Engineer: The target is a lipocalin-like domain-containing protein from Cyclobacteriaceae: MELLEGQFPLGVWTDLRYEQEALVLNRSEELKKNTMGYVFKANGTLIVRDLAGWCGTPPIITDDYSGKWRLQGNILKIERQYWGGSFIQQWEILEAGSQQATIKLIESESRN

The starting nanobody, numbered sequentially along its chain, is: EVQLVESGGGLVQAGGSLRLSCVASGIGASLVAMAWYRQPPGNERDWVATIVLRRTFYADSVKGRFTVSRDNAKNTLYLQMNSLEPEDTATYYCWDIQNDIWGQGTLVTVSS

Predicted structure:
Amino acid sequence: MELLEGQFPLGVWTDLRYEQEALVLNRSEELKKNTMGYVFKANGTLIVRDLAGWCGTPPIITDDYSGKWRLQGNILKIERQYWGGSFIQQWEILEAGSQQATIKLIESESRN
Amino acid sequence: EVQLVESGGGLVQAGGSLRLSCVASGIGASLVAMAWYRQPPGNERDWVATIVLRRTFYADSVKGRFTVSRDNAKNTLYLQMNSLEPEDTATYYCWDIQNDIWGQGTLVTVSS
Repeated sequence: MELLEGQFPLGVWTDLRYEQEALVLNRSEELKKNTMGYVFKANGTLIVRDLAGWCGTPPIITDDYSGKWRLQGNILKIERQYWGGSFIQQWEILEAGSQQATIKLIESESRN
Repeated sequence: EVQLVESGGGLVQAGGSLRLSCVASGIGASLVAMAWYRQPPGNERDWVATIVLRRTFYADSVKGRFTVSRDNAKNTLYLQMNSLEPEDTATYYCWDIQNDIWGQGTLVTVSS
């Protein structure tokens, strides 16, 4: 990886929200409790805080799942676990600043 | 402050269809992780469906009959309910998982 510290996607990104069909992420110092987020590490691994399943009963629980990432041009490819299995996801980077990034989900494949 | 308002409920005969809407408003509405729950008369609130980003999940009792979807431009979550059965009679609630905000519910009554 040729990314410098502070460059998207490196670091912690959370506070996900939609703006039209795009997804906005904000840099954070750490993952937030009960909130989706991503930690992209320089060695090509990542940690995803995601819903821990269920179904059933509020309150919702999150858990941390492992994954791998690579950046190819403006496409960020993510292969990661979740409570129901694993899947591959691609993000098109539309805008990337040091504190906020905007991406578009291009592709997602569920494996189980 | 985020607010959710459900609509589209009503009286329908078994075998019929309804589409419920949940309109989100207010600062902080993200629509990233949303769910439908239902509370049958005299019973506990049961999970129906969840949408997180582009992933959808359904309770076994509604798979193949119900579809959750989202229109980010309108800040609206939908639940399409087909092949309705009397056991689907309930007050249906939408839930913004990350903001932990519930709507007030919309009543669906399925008659034989």

Analyst: The structures and all changes in binding come from prediction, not measurement.

Engineer: What happens with S30→T in CDR1, L53→P in CDR2 and I97→M in CDR3?

Analyst: This candidate ranks far worse than the start, and its placement is uncertain. L53 had nestled among target Y18, L23, M36 and L105. Proline has less reach and constrains the backbone, making it a suspect, but the other substitutions also alter contacting residues.

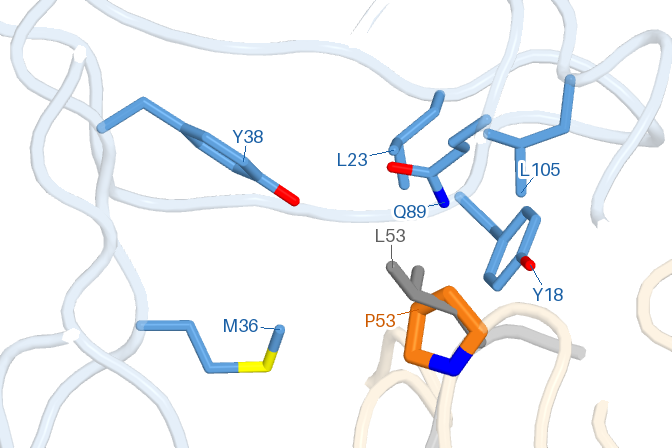
L53→P overlaid on the earlier pose near target Y18, L23, M36 and L105, with the old side chain gray, the new one orange and the target blue. Each close-up shows one of several predicted models, with close polar atoms joined by dashes; some don't hold up in repeat predictions, and the text doesn't count them.

Engineer: And V52→P alone, in CDR2?

Analyst: It is predicted to diminish binding sharply, leaving no reliable pose. V52 rested against target M36 and L51. Proline is also nonpolar, so the trouble may be its ring distorting the loop.

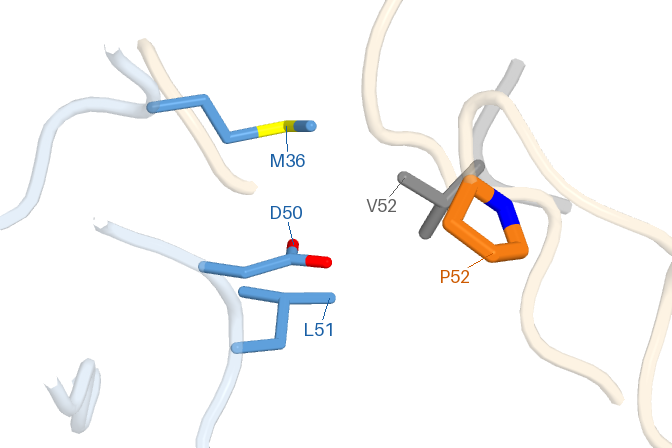
V52→P beside target M36, D50 and L51.

Engineer: How about T56→L in the same loop?

Analyst: That is predicted to be harmless. Neither side chain holds a steady contact, so the extra hydrocarbon apparently has nothing to cover. Framework N72 gains a hydrogen bond to the backbone of target Q20, but the start remains the running best.

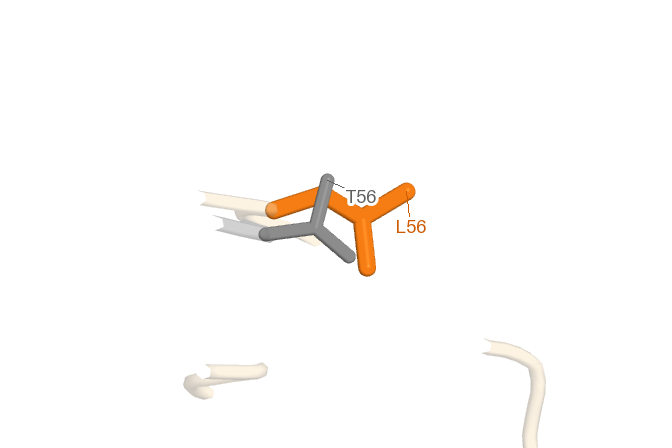
T56→L, with no target residue near enough to draw.

Engineer: Suppose L31→F in CDR1 is paired with F57→L in CDR2.

Analyst: The ranking hardly moves, and neither is kept. Position 31 only grazes target Y18 either way. F57 lay against target Y82 and W83, while leucine keeps just W83, suggesting that a ring is optional here.

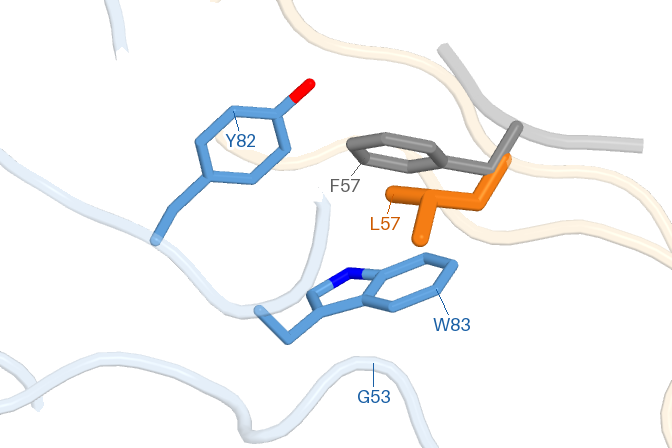
F57→L near target Y82 and W83.

Engineer: What about S30→I with I97→D and Q98→L in CDR3?

Analyst: Together they are predicted to be harmful, with no dependable pose. S30 touched target R17, I97 met L51 and I60, and Q98 hydrogen-bonded to the M36 backbone. Leucine's side chain cannot make that bond, and aspartate puts charge at a greasy site. Either could contribute.

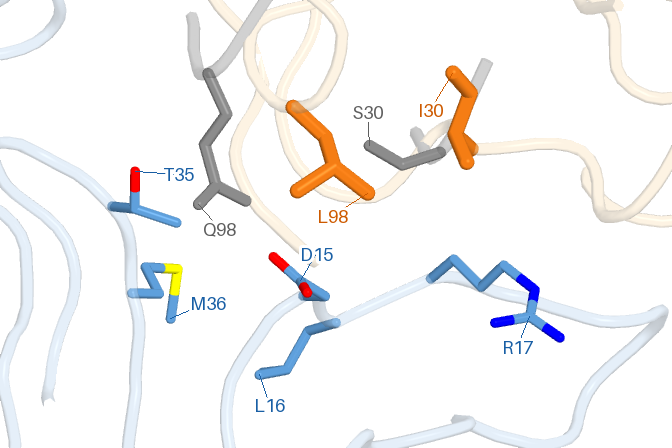
S30→I and Q98→L near target L16, R17, T35 and M36.

Engineer: How do F57→I and I97→A fare?

Analyst: They rank about level with the start, which stays. I57 holds target W83 but not Y82, and A97 holds I60 but not L51. Q98 loses its hydrogen bond, while binder Y37 and W95 pick up target W54, perhaps compensating.

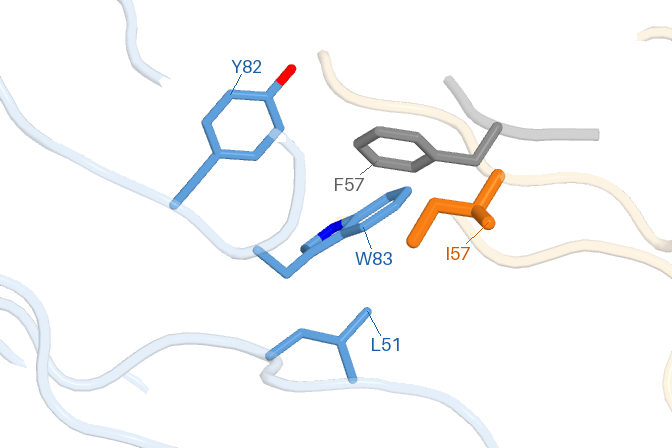
F57→I near target L51, Y82 and W83.

Engineer: And L31→F, L53→I and I97→L?

Analyst: This set is predicted to be harmless, and is not carried forward. F31 still only brushes target Y18. I53 retains just L23 of leucine's partners, while L97 adds W54 to L51 and I60. Both positions seem to tolerate a reshaped hydrophobic side chain.

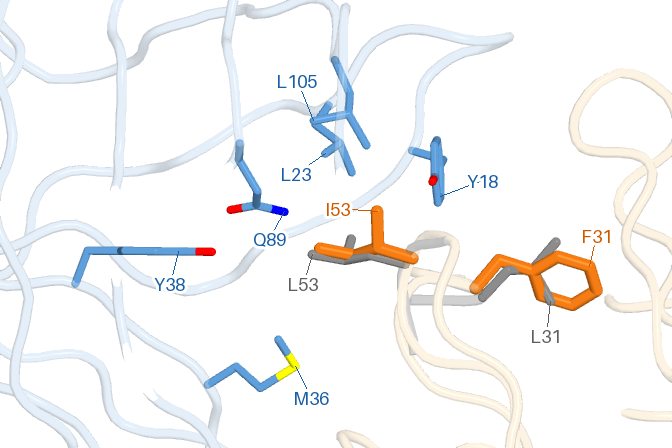
L53→I and L31→F near target Y18, L23, M36 and L105.

Engineer: What does Q98→F do by itself?

Analyst: It is predicted to boost binding and becomes the running best. Glutamine's hydrogen bond to the target M36 backbone disappears, but the ring spreads across T35, M36, L51 and I60. Burying this largely nonpolar patch apparently outweighs both the bond and the contacts that binder V52 and L53 give up there.

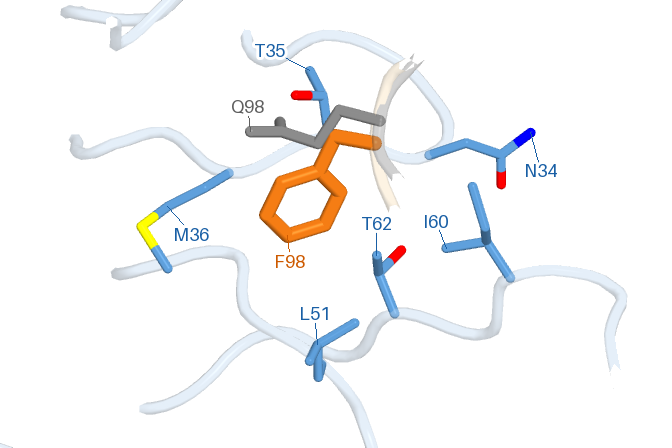
Q98→F among target T35, M36, L51 and I60.

Engineer: With F98 in place, what about R54→V and R55→Y in CDR2?

Analyst: They rank much the same, so both arginines stay. V54 still touches target L105 and adds S108, but loses the hydrogen bond to the L105 backbone and a salt bridge to E107. Y55 keeps F87 and adds Y82, which may offset those losses.

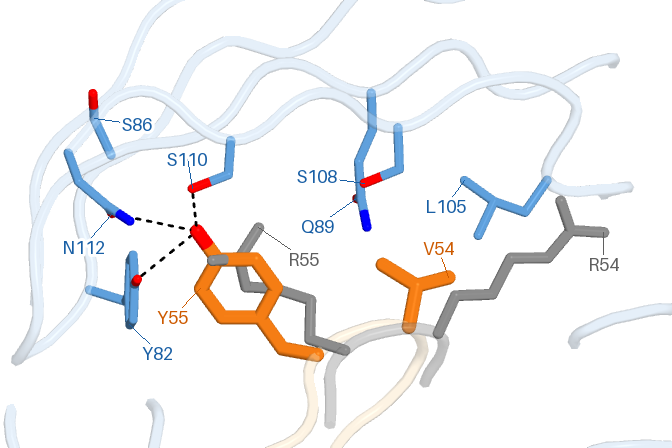
R55→Y and R54→V near target Y82, L105 and S108.

Engineer: Take T50→N and L53→V in CDR2, plus F98→R.

Analyst: The candidate ranks far worse and cannot be placed reliably. T50 scarcely met target W54, whereas L53 and F98 made substantial nonpolar contacts. Shortening one and charging the other plausibly undermines these, though the effects cannot be separated.

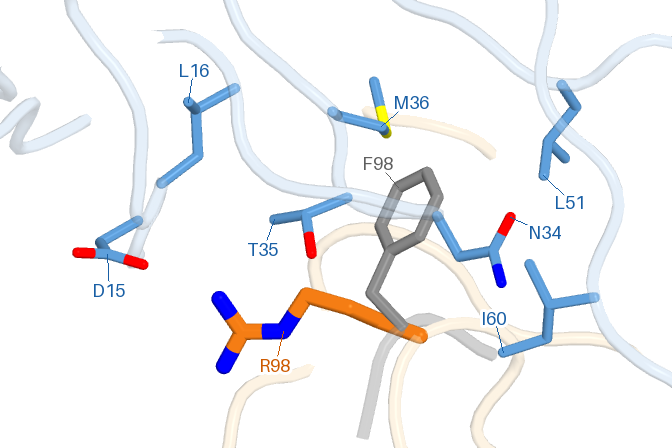
F98→R near target T35, M36, L51 and I60.

Engineer: What if R54→L accompanies F98→Q?

Analyst: Binding is predicted to diminish. L54 stays against target L105 without arginine's polar bonds. Q98 recovers its hydrogen bond to M36 but gives up T35, L51 and I60. That reversal undoes an isolated gain, so it could explain the drop without leucine.

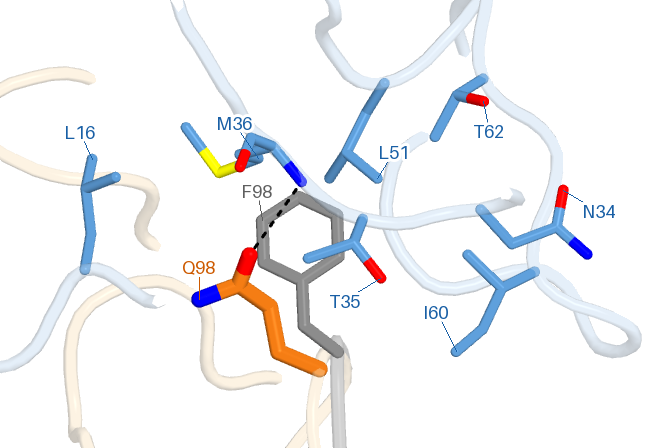
F98→Q near target T35, M36, L51 and I60.

Engineer: How about L31→W and L53→R?

Analyst: The pair is predicted to be very harmful, and the pose becomes uncertain. Arginine brings charge to where leucine met target Y18, L23 and L105, a likely mismatch. Position 31 made little contact, though tryptophan's bulk could also interfere.

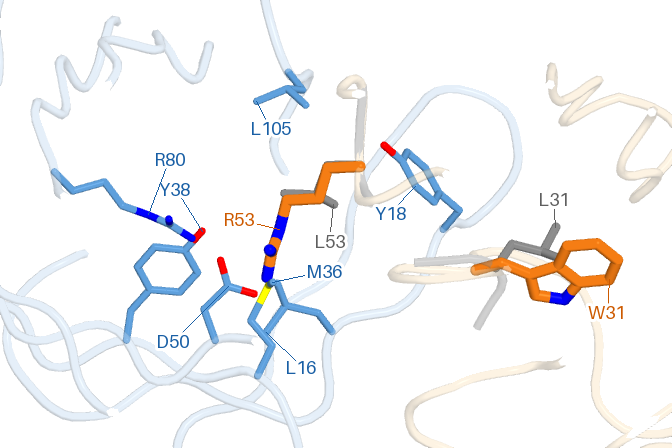
L53→R and L31→W overlaid on the earlier pose near target Y18, M36, R80 and L105.

Engineer: And L53→D, R54→F and F98→V?

Analyst: That candidate ranks worse. D53 only skims target Y18, M36, Y38 and R80, and V98 makes no lasting contact. F54 trades arginine's polar bonds for contact with Y18, A22, L23, I103 and L105. It covers the surface L53 vacates, but seemingly cannot offset the losses.

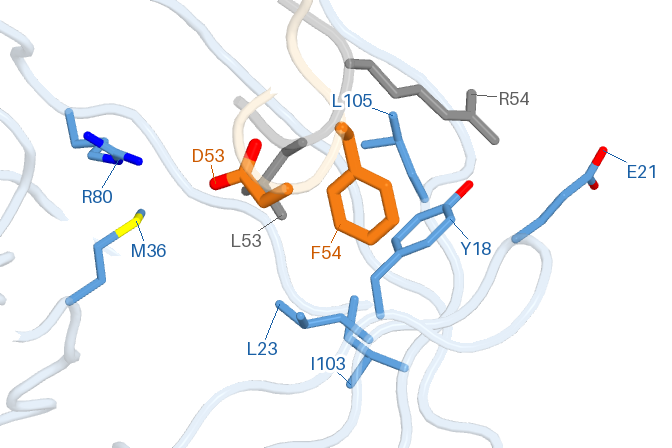
R54→F and L53→D near target Y18, L23, I103 and L105.

Engineer: What comes of V32→L in CDR1 with F98→D?

Analyst: A large drop in binding is predicted, with no trustworthy pose. Leucine might crowd target L16 and R17, where V32 sat. Aspartate replaces the ring with a short, charged group that is costly to bury beside target M36 and L51.

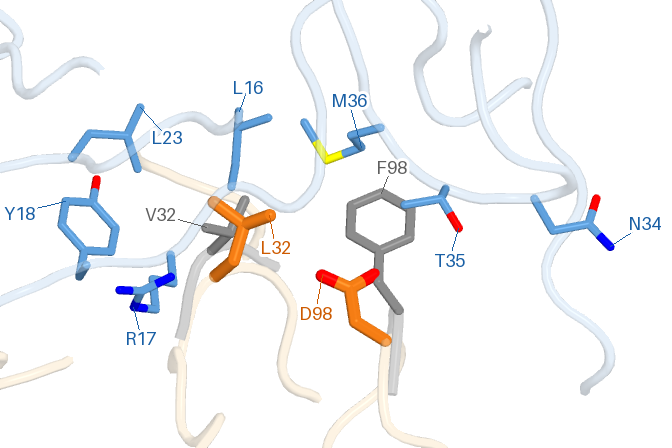
V32→L and F98→D near target L16, R17, T35 and M36.

Engineer: Now L31→F together with F57→H?

Analyst: These are predicted to be helpful and both join the running best. H57 keeps target W83 and exchanges Y82 for W54, so a smaller, polar ring may suit these tryptophans. F31 remains marginal against Y18. The contacts point toward histidine, but no candidate isolates it.

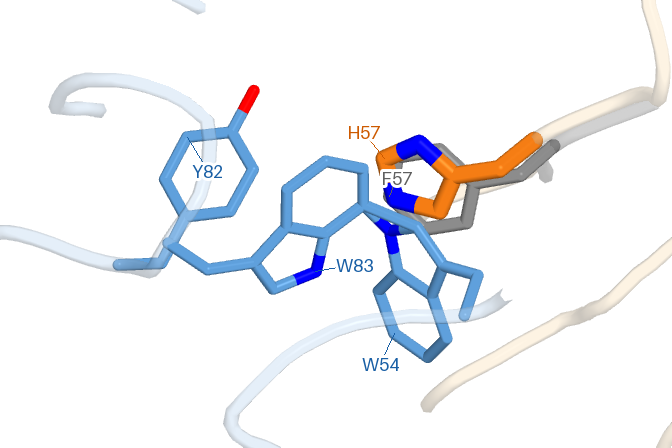
F57→H near target W54, Y82 and W83.

Engineer: From there, what about A29→F and F31→L in CDR1, with F98→Q?

Analyst: They rank worse. Positions 29 and 31 only graze target R17 and Y18, before and after. Q98 again bonds to the M36 backbone but surrenders the ring's contacts with N34, T35 and L51, the likeliest cause.

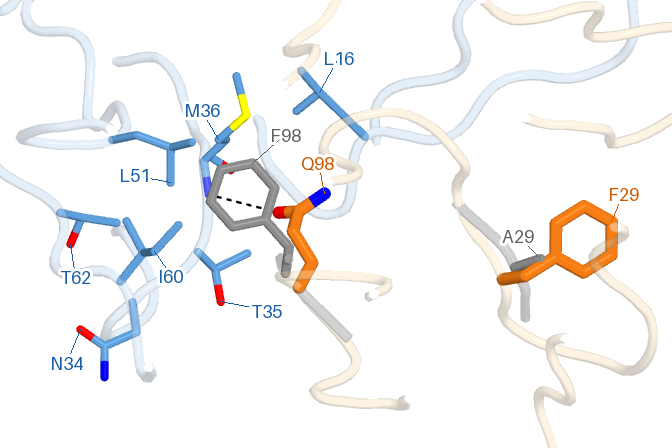
F98→Q and A29→F, with target N34, T35, M36 and L51 nearby.

Engineer: How do S30→G, L53→I and, in CDR3, N99→K compare?

Analyst: They are predicted to boost binding, and all enter the running best. G30 loses contact with target R17 but preserves a backbone-to-backbone hydrogen bond with Y18. I53 keeps L23 and swaps Y18 for M36. Position 99 has no steady partner either way, while binder N72 gains a hydrogen bond to target E21. These small shifts do not single out a cause.

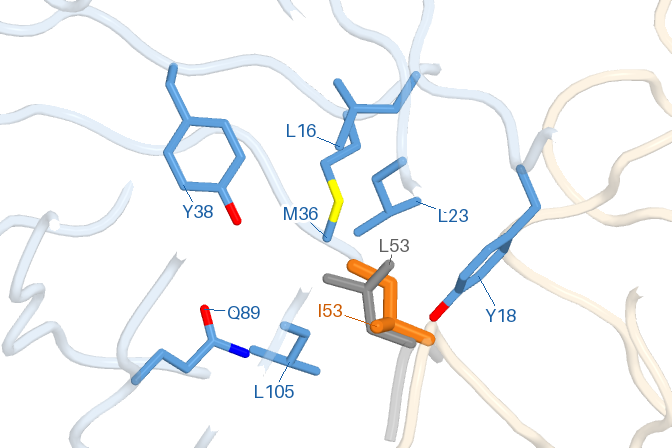
L53→I near target Y18, L23 and M36.

Engineer: And R55→K alone?

Analyst: It is predicted to be harmful, despite keeping the charge. R55 formed a salt bridge with target D50, close to the like-charged R80, and lay against Y82 and F87. Lysine retains F87 and hydrogen-bonds to S110, but loses D50 and Y82, and binder N72 loses its bond to E21. Since tyrosine was tolerated here alongside R54→V, a flat group against the aromatic rings may matter as well as the salt bridge.

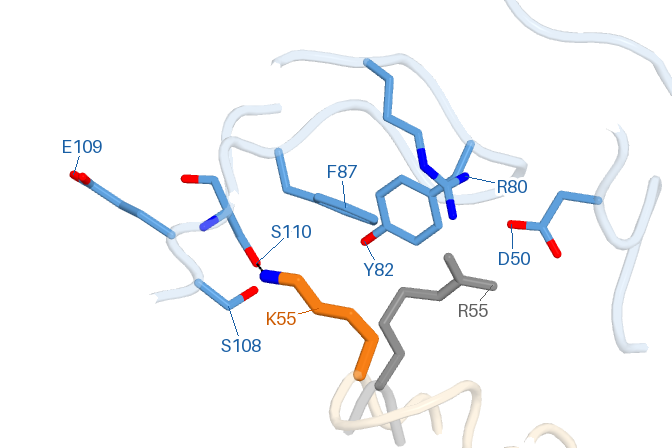
R55→K near target D50, Y82, F87 and S110.

Engineer: Which design comes out best overall?

Analyst: The one carrying S30→G, L31→F, L53→I, F57→H, Q98→F and N99→K. It ranks far better than the start and has a confidently modelled interface.

Its sequence is: EVQLVESGGGLVQAGGSLRLSCVASGIGAGFVAMAWYRQPPGNERDWVATIVIRRTHYADSVKGRFTVSRDNAKNTLYLQMNSLEPEDTATYYCWDIFKDIWGQGTLVTVSS

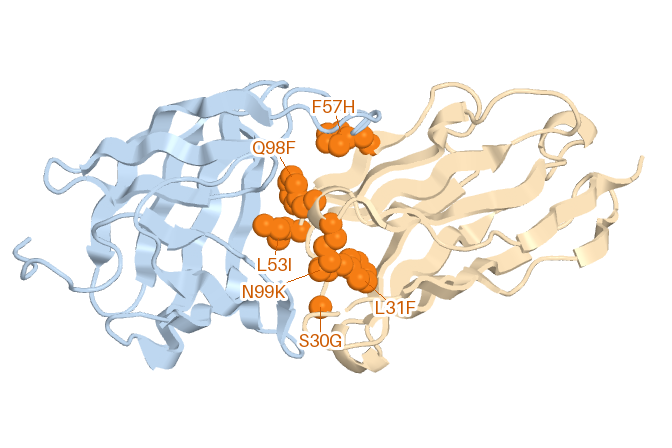
The final complex, with the target pale blue, the binder pale orange and side chains that differ from the start as orange spheres.

Engineer: So what does this target want from a binder?

Analyst: The predictions favor nonpolar coverage around target M36 and L51. Phenylalanine at binder position 98 has the clearest support, backed by I97, W95 and framework W102 over the neighboring L51, I60 and P58. Position 53 suits leucine or isoleucine against target L23.

Elsewhere on the binder, they favor arginine over lysine at 55, facing target D50, Y82 and F87, and allow histidine or a sizable hydrophobic residue at 57 against W83. R54 holds target L105 but appears replaceable. G30's backbone, V32, R70 and N72 engage the target stretch from L16 to E21, and W47 covers W54 and C55.

Proline at 52 is best avoided. So, probably, are proline at 53, charge at 53, 97 or 98, and a small side chain at 98, although those appear only in combinations. Added bulk at 29 or 56 makes no new steady contact.